The target is a bacterial OmpA-like domain-containing protein.

Target sequence: MGVIRQISQVLQQESGMNLKIVGHTDADGSDENNLALSQKRAEAVKNALVSVYGIDANRLRAEGKGETEPVADNTTTDGKAQNRRVEFIKI

Starting nanobody, numbered sequentially along the chain: EVQLVESGGGLVQPGGSLRLSCVGSGRNFGDLLFGWYRQAPGQEPEFLARITTSGKTYYADSVKGRFTISRDLAKSTVYLQMDYLKPEDTAVYYCNALFLRRLLAAWGQGTQVTVSS

Predicted complex (target, then binder):
Amino acid sequence: MGVIRQISQVLQQESGMNLKIVGHTDADGSDENNLALSQKRAEAVKNALVSVYGIDANRLRAEGKGETEPVADNTTTDGKAQNRRVEFIKI
Amino acid sequence: EVQLVESGGGLVQPGGSLRLSCVGSGRNFGDLLFGWYRQAPGQEPEFLARITTSGKTYYADSVKGRFTISRDLAKSTVYLQMDYLKPEDTAVYYCNALFLRRLLAAWGQGTQVTVSS
Repeated sequence: MGVIRQISQVLQQESGMNLKIVGHTDADGSDENNLALSQKRAEAVKNALVSVYGIDANRLRAEGKGETEPVADNTTTDGKAQNRRVEFIKI
Repeated sequence: EVQLVESGGGLVQPGGSLRLSCVGSGRNFGDLLFGWYRQAPGQEPEFLARITTSGKTYYADSVKGRFTISRDLAKSTVYLQMDYLKPEDTAVYYCNALFLRRLLAAWGQGTQVTVSS
């Protein structure tokens, strides 16, 4: 069972829960391109929850942050992989 | 990274009880949502129970009132107490951890529960 399906079950169980879906990139590339990429990444996750699992779109907000919020070292392959991520935050 | 190891499965008679344990390793055990699923041969996995980071619990209708999920944060362990077991509860039982903020899940390898006279 995939992670997106499990998140959909959590949302169905906690009917009052709303989530912000935040996309992130590593530091490779331009700020402008990374912001757009991160936004598209967040929107893809939202669209999967809505279209595949029937979650009300009004419960989800998609946002891109580009490379502005790193969690690891952007000079290493492993660190960049950790920064290329999607986060779910309660709102 | 979180790794999970289930134990406590076995053979039990109808009407009996069994307690499954799931020991987790890794950081931030208290930040995870834990769940139990089961799968019988040739069937899709079935959600059974979930415990959230705040300790709130949810159950599938098929097990509500008979199964209880709990956790012991000091022992990094999640439990599934199963009471009034029926032959239809026979399956492989899996524990699962979901790290919502990181879009990550971990699964145990499963433990067999067989309810038979």

All structures and binding outcomes here are predictions from modelled interfaces, not measurements.

## Design 1: L33T/N96W

L33T/N96W was predicted to destabilize the complex severely relative to the starting nanobody, the first parent sequence. L33 in CDR1 had rested against V10 on a target helix, and N96 in CDR3 had hydrogen-bonded to target Q6. Threonine offers less nonpolar surface and tryptophan needs far more room, but the variant could not be placed reliably, so both explanations remained inferences.

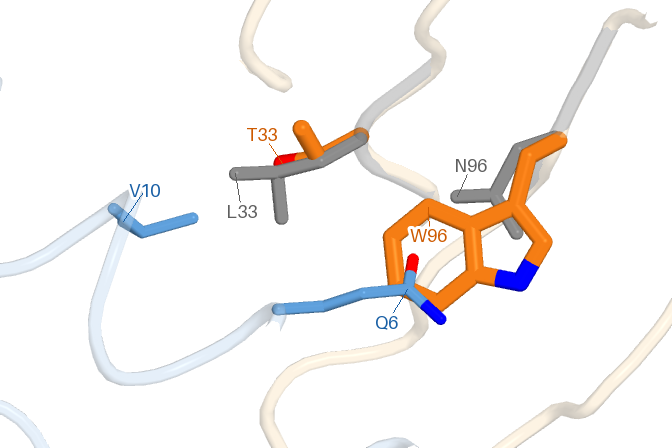
L33T/N96W laid onto the parent's pose near target Q6 and V10, with old side chains gray, new ones orange and target residues blue. In every panel, a dashed line is a polar contact in that particular model; only those that persist from model to model count as bonds in the text.

## Design 2: R50K/L103I

With R50K/L103I, the prediction was a far less stable complex of uncertain geometry. In the parent, R50 in CDR2 had hydrogen-bonded to target Q9 and Q13 and leaned on V10, while L103 in CDR3 had sat among target V3, I4, I7 and F88. Lysine keeps the charge but lacks arginine's broad hydrogen-bonding group, and isoleucine branches closer to the backbone than leucine. Their effects could not be separated.

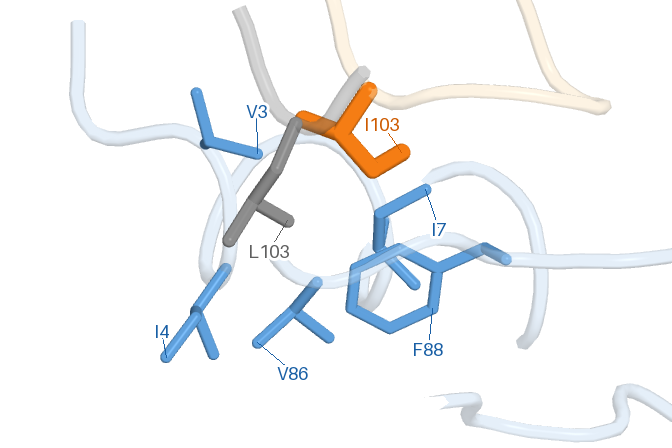
L103I beside target V3, I4, I7, V86 and F88.

## Design 3: Y58S

Y58S was predicted to destabilize the complex. Y58 in CDR2 had lain against target Q13 and E14 and hydrogen-bonded to E14. No dependable pose emerged, but serine is probably too short to put its hydroxyl where tyrosine's had been.

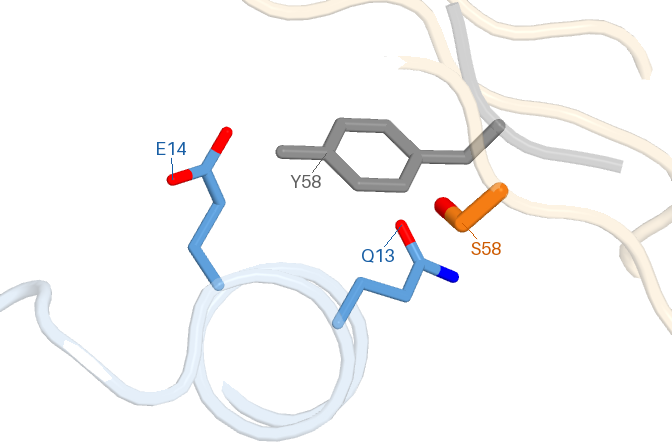
Y58S near target Q13 and E14.

## Design 4: F99D

F99D was predicted to stabilize the complex greatly and became the parent sequence. Neither residue at this CDR3 position made a persistent contact with the target, so the contacts did not explain the gain. An indirect effect on the loop's shape was one possibility.

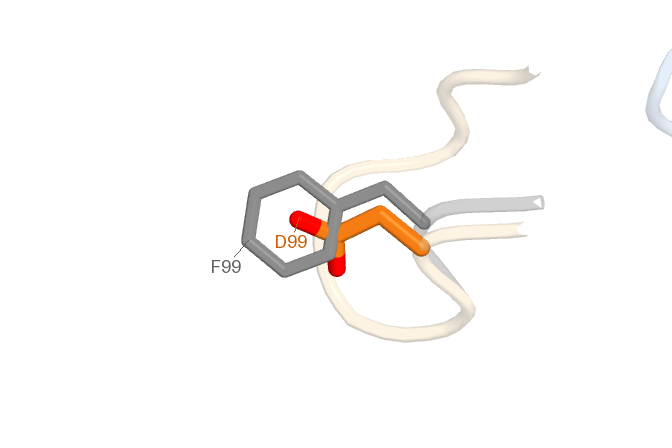
F99D, with no target residue close enough to be drawn.

## Design 5: Y58N

A large predicted destabilization followed Y58N. Asparagine still touched target Q13 but lost both the packing and the hydrogen bond with E14, which binder T52 now contacted. CDR3 also lost contacts: L98 with target I7, L100 with F88, and the R101 salt bridge to E87. This suggested that the tyrosine helped seat the whole nanobody.

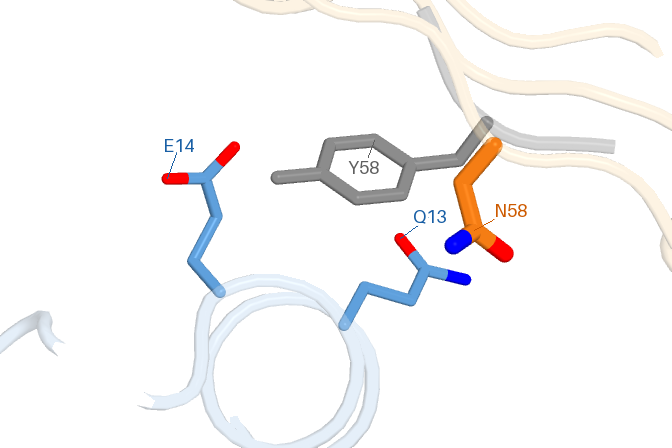
Y58N alongside target Q13 and E14.

## Design 6: L33V/N96Q

L33V/N96Q was predicted to destabilize the complex sharply, and its placement was unreliable. Valine shortened the side chain that had met target V10, and glutamine lengthened the one that had bonded to target Q6. Both mutations preserved chemical character, hinting that reach mattered at one or both positions.

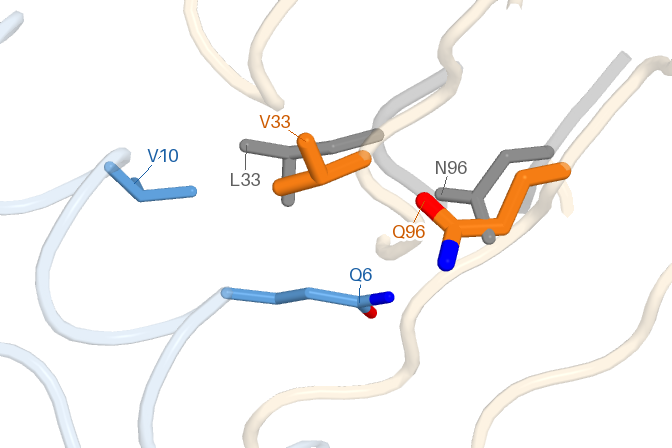
L33V/N96Q near target Q6 and V10.

## Design 7: R50D/Y58F

The complex was predicted to be much less stable with R50D/Y58F, and no trustworthy pose was found. Aspartate replaced the long arginine that had spanned target V10 and Q13, putting a negative charge in the neighborhood of target E14. Phenylalanine kept the ring but lacked the hydroxyl for bonding to E14. Either could have been costly.

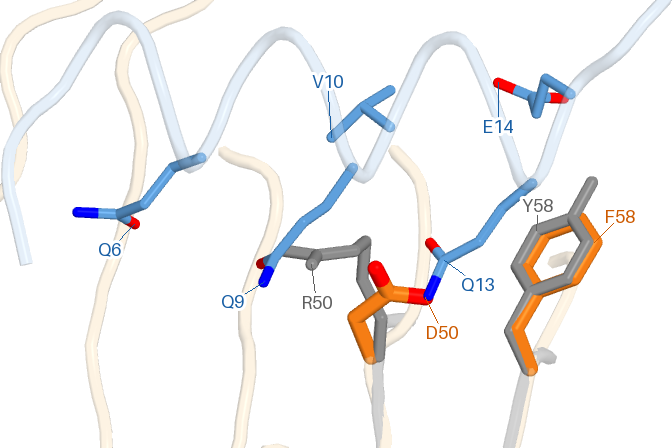
R50D/Y58F laid onto the parent's pose by target Q6, Q9, V10, Q13 and E14.

## Design 8: L98N

L98N alone was predicted to destabilize the complex heavily. L98 in CDR3 had nestled against Q6 and I7 on the target helix. The new geometry was unresolved, but an amide would be poorly compensated for giving up water beside nonpolar I7, so this spot probably needed a hydrophobic side chain.

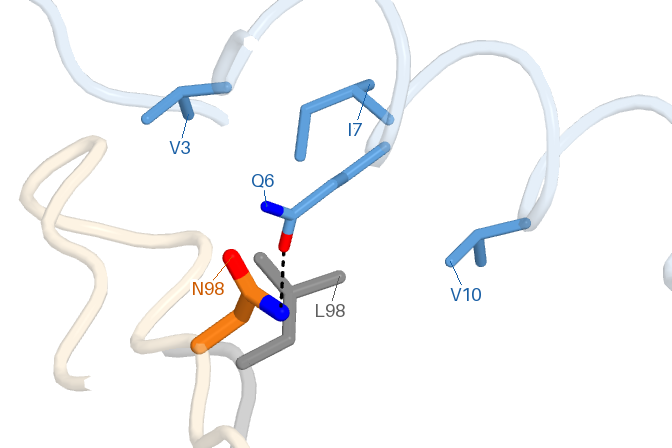
L98N facing target V3, Q6, I7 and V10.

## Design 9: R50P/Y58Q/L103R

R50P/Y58Q/L103R brought a steep fall in predicted stability and no credible pose. Proline could not supply R50's hydrogen bond to target Q13, and glutamine removed the ring that had covered Q13 and E14. Arginine put a charge where L103 had met target I4, I7, V86 and F88, a nonpolar patch between helix and strand. No single mutation could be blamed.

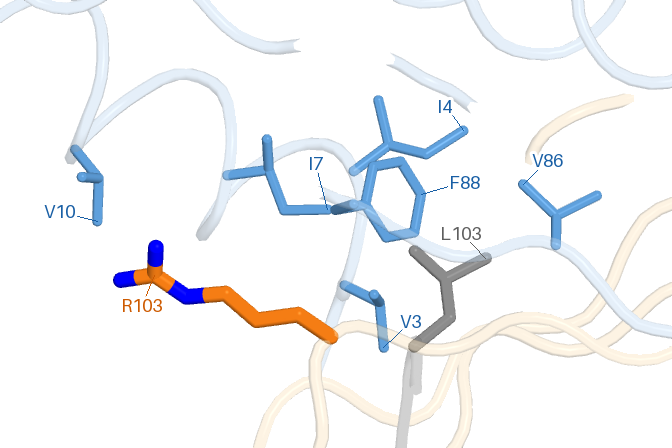
L103R among target V3, I4, I7, V10, V86 and F88.

## Design 10: R101Y/L103I

R101Y/L103I was predicted to destabilize the complex greatly. At CDR3 position 101, tyrosine kept the backbone hydrogen bond with target F88 but traded the salt bridge to E87 for packing and a hydrogen bond. I103 left target I4 and picked up V3 and E87. The interface still looked well furnished, so the lost charge pairing was a plausible, though not isolated, cause.

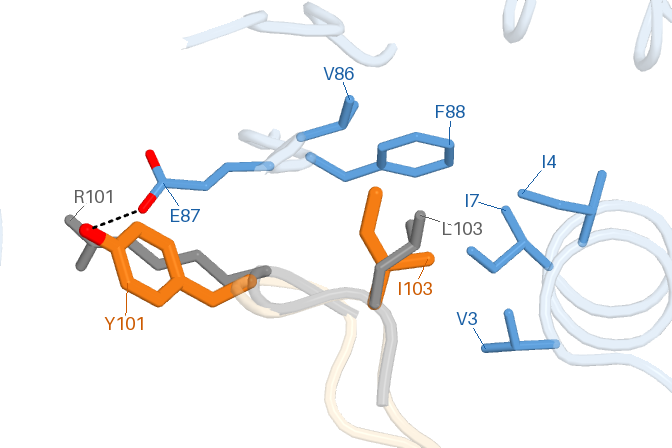
R101Y/L103I against target V3, I4, I7, V86, E87 and F88.

## Design 11: L33W/Y58R/L98W

For L33W/Y58R/L98W, the predicted destabilization was large and the binding geometry unclear. Tryptophans replaced the leucines that had fitted against target V10, Q6 and I7, and may have crowded the helix. Arginine at 58 could in principle have paired with target E14, but any such benefit did not rescue the combination.

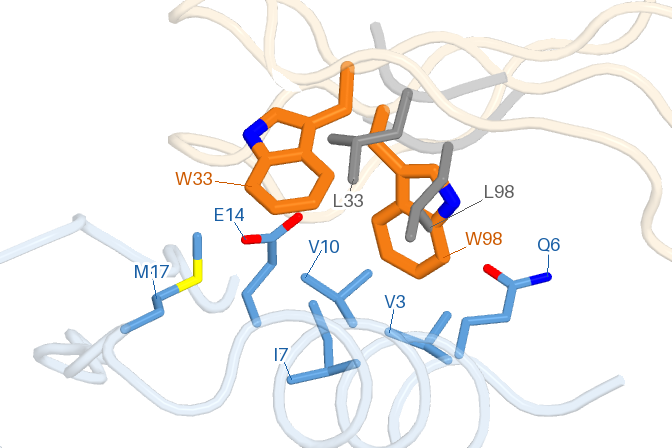
L33W/L98W near target V3, Q6, I7, V10, E14 and M17.

## Design 12: R101M

R101M was predicted to destabilize the complex. Methionine retained the backbone hydrogen bond with target F88, which needs no particular side chain, but could not form the salt bridge to E87. Because this long, neutral residue was the only mutation, it gave cleaner evidence that the positive charge mattered.

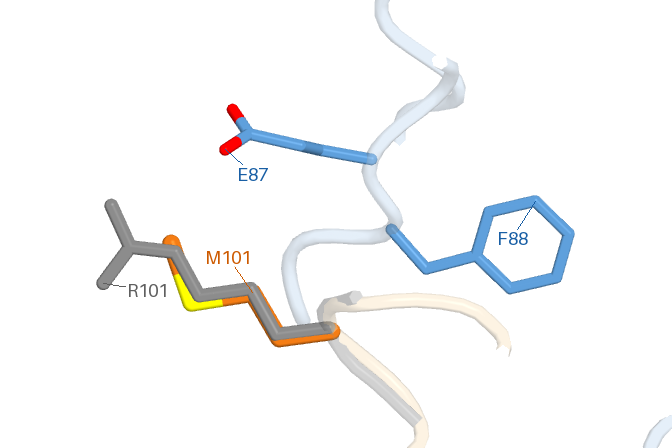
R101M next to target E87 and F88.

## Design 13: K56R/L103I

K56R/L103I was predicted to stabilize the complex, and both mutations entered the parent sequence. K56 in CDR2 had only grazed target E14, whereas arginine formed a salt bridge with it. I103 exchanged target I4 for V3 while keeping I7, V86 and F88. The salt bridge was the likelier source of the gain, though neither mutation was tried alone. L103I had also appeared in designs 2 and 10, a reminder that a combination's result says little about each member.

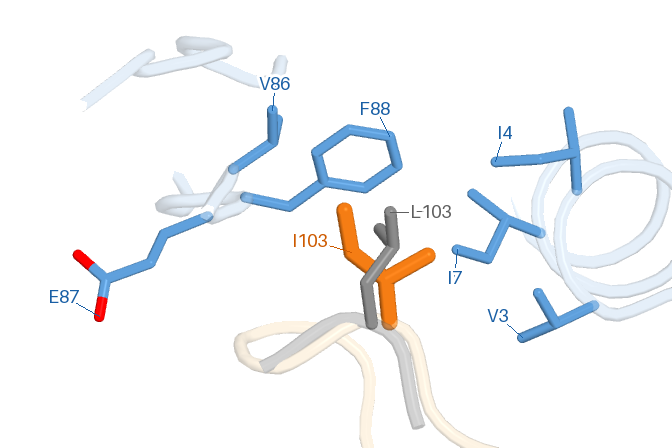
L103I with target V3, I4, I7, V86, E87 and F88.

## Design 14: D99S/I103F/L104S

Further stabilization was predicted for D99S/I103F/L104S, which became the parent sequence. F103 kept target V3, I7, V86 and F88 and also reached I4 and V45. S99 made no lasting target contact, and S104, like the leucine before it, only brushed target V3. Binder L100 swapped its packing against target F88 for a backbone hydrogen bond, and binder A105 lost touch with V3. Fuller filling of the hydrophobic pocket was the most plausible explanation, although the serines may have contributed.

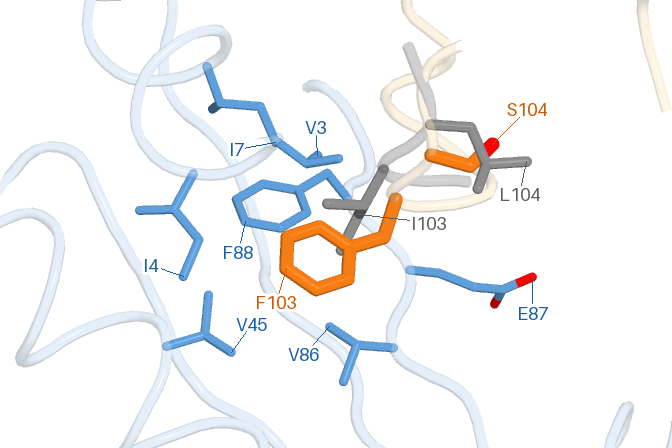
I103F/L104S by target V3, I4, I7, V45, V86, E87 and F88.

## Design 15: R50D/Y58L/F103W

R50D/Y58L/F103W was predicted to destabilize the complex severely, leaving no reliable pose. Aspartate again displaced the arginine serving target V10 and Q13. Leucine could not reproduce Y58's hydrogen bonds to target E14 and the Q13 backbone. Tryptophan may have overfilled the pocket, but these accompanying changes left that question open.

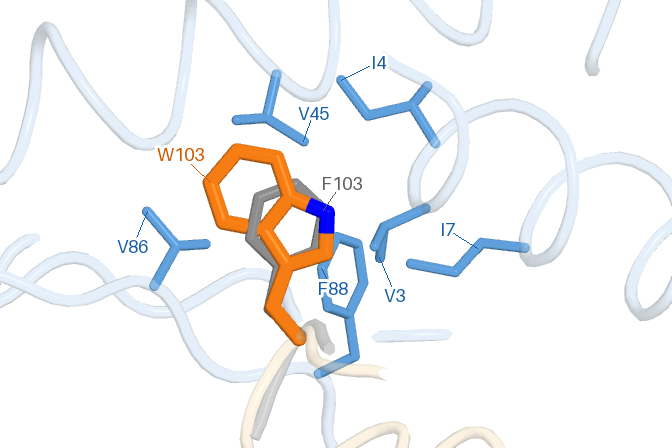
F103W amid target V3, I4, I7, V45, V86 and F88.

## Design 16: L33F/R50F/S104Y

The model predicted a much less stable complex for L33F/R50F/S104Y. Both phenylalanines touched target V10, and F50 lay against Q13 without arginine's hydrogen bond. Y104 remained marginal to target V3. Elsewhere in CDR2, T52 lost target E14, T53 lost its hydrogen bond to K90, and Y58 lost its bond to the Q13 backbone. The rings may have preserved local packing while displacing the loop's polar contacts.

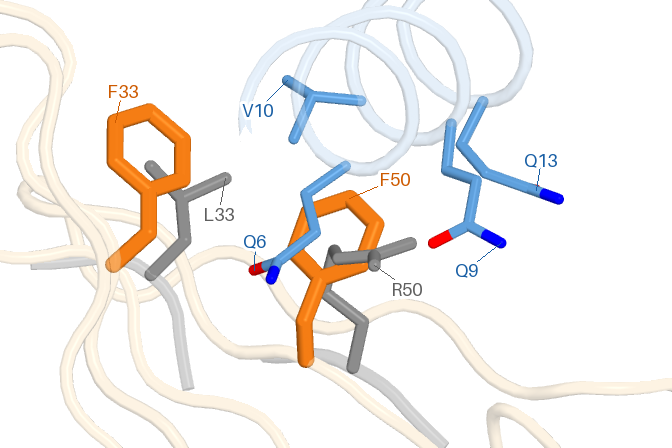
L33F/R50F near target Q6, Q9, V10 and Q13.

## Design 17: L33A/R50K

L33A/R50K was predicted to destabilize the complex strongly. K50 still hydrogen-bonded to target Q13, but neither it nor A33 held on to V10. The T52 contact and R56 salt bridge with target E14 also disappeared, as did T53's bond to K90. Covering V10 therefore seemed to help hold CDR2 in place.

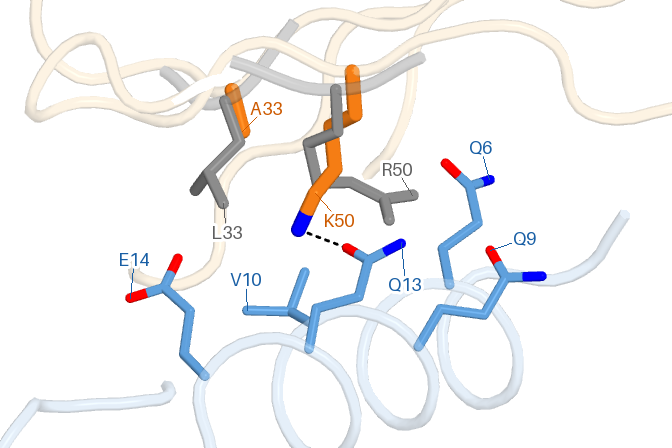
L33A/R50K beside target Q6, Q9, V10, Q13 and E14.

## The resulting nanobody

Design 14 was the best overall, carrying K56R/F99S/L103F/L104S relative to the start. Its interface was modelled with confidence, and its complex was predicted to be far more stable than the starting one.

Final sequence: EVQLVESGGGLVQPGGSLRLSCVGSGRNFGDLLFGWYRQAPGQEPEFLARITTSGRTYYADSVKGRFTISRDLAKSTVYLQMDYLKPEDTAVYYCNALSLRRFSAAWGQGTQVTVSS

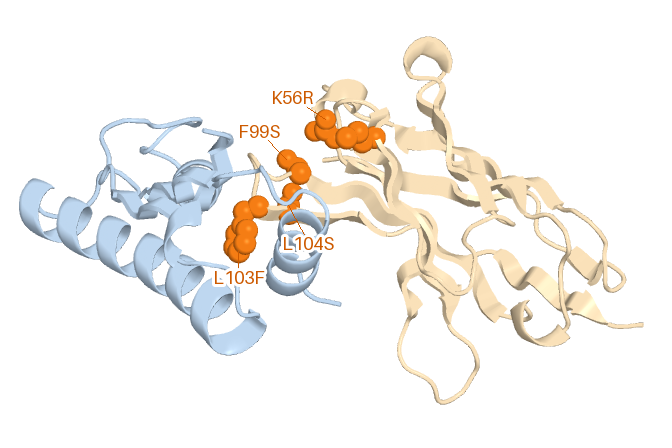
The whole final complex, with the target pale blue, the binder pale orange and side chains that differ from the start as orange spheres.

## What the target wants

The predictions favored hydrophobic coverage of the target helix and its neighboring pocket. Binder L33 covered target V10, L98 and L100 met I7, and F103 filled the space lined by V3, I4, I7, V45, V86 and F88. A polar residue at 98 was clearly disfavored. Designs with smaller or larger residues at 33, or arginine or tryptophan at 103, also fared poorly, though always alongside other mutations.

Around this core, the predictions favored long polar side chains and complementary charge: binder R101 for target E87, R56 for E14, R50 for V10 and Q13, and Y58 for Q13 and E14. Single mutations supported keeping Y58 and R101, and every design replacing R50 lost predicted stability. Binder Y37, T53 and N96 added hydrogen bonds to target Q9, K90 and Q6, respectively, while the CDR3 backbone bonded to F88. Away from direct contact, the better designs carried a small polar residue at binder position 99, for reasons the contacts did not reveal.

Overall, the predictions favored snug nonpolar packing bordered by arginines and tyrosine, and argued against uncovering target V10, putting polar groups against I7, or removing the positive charge beside E87.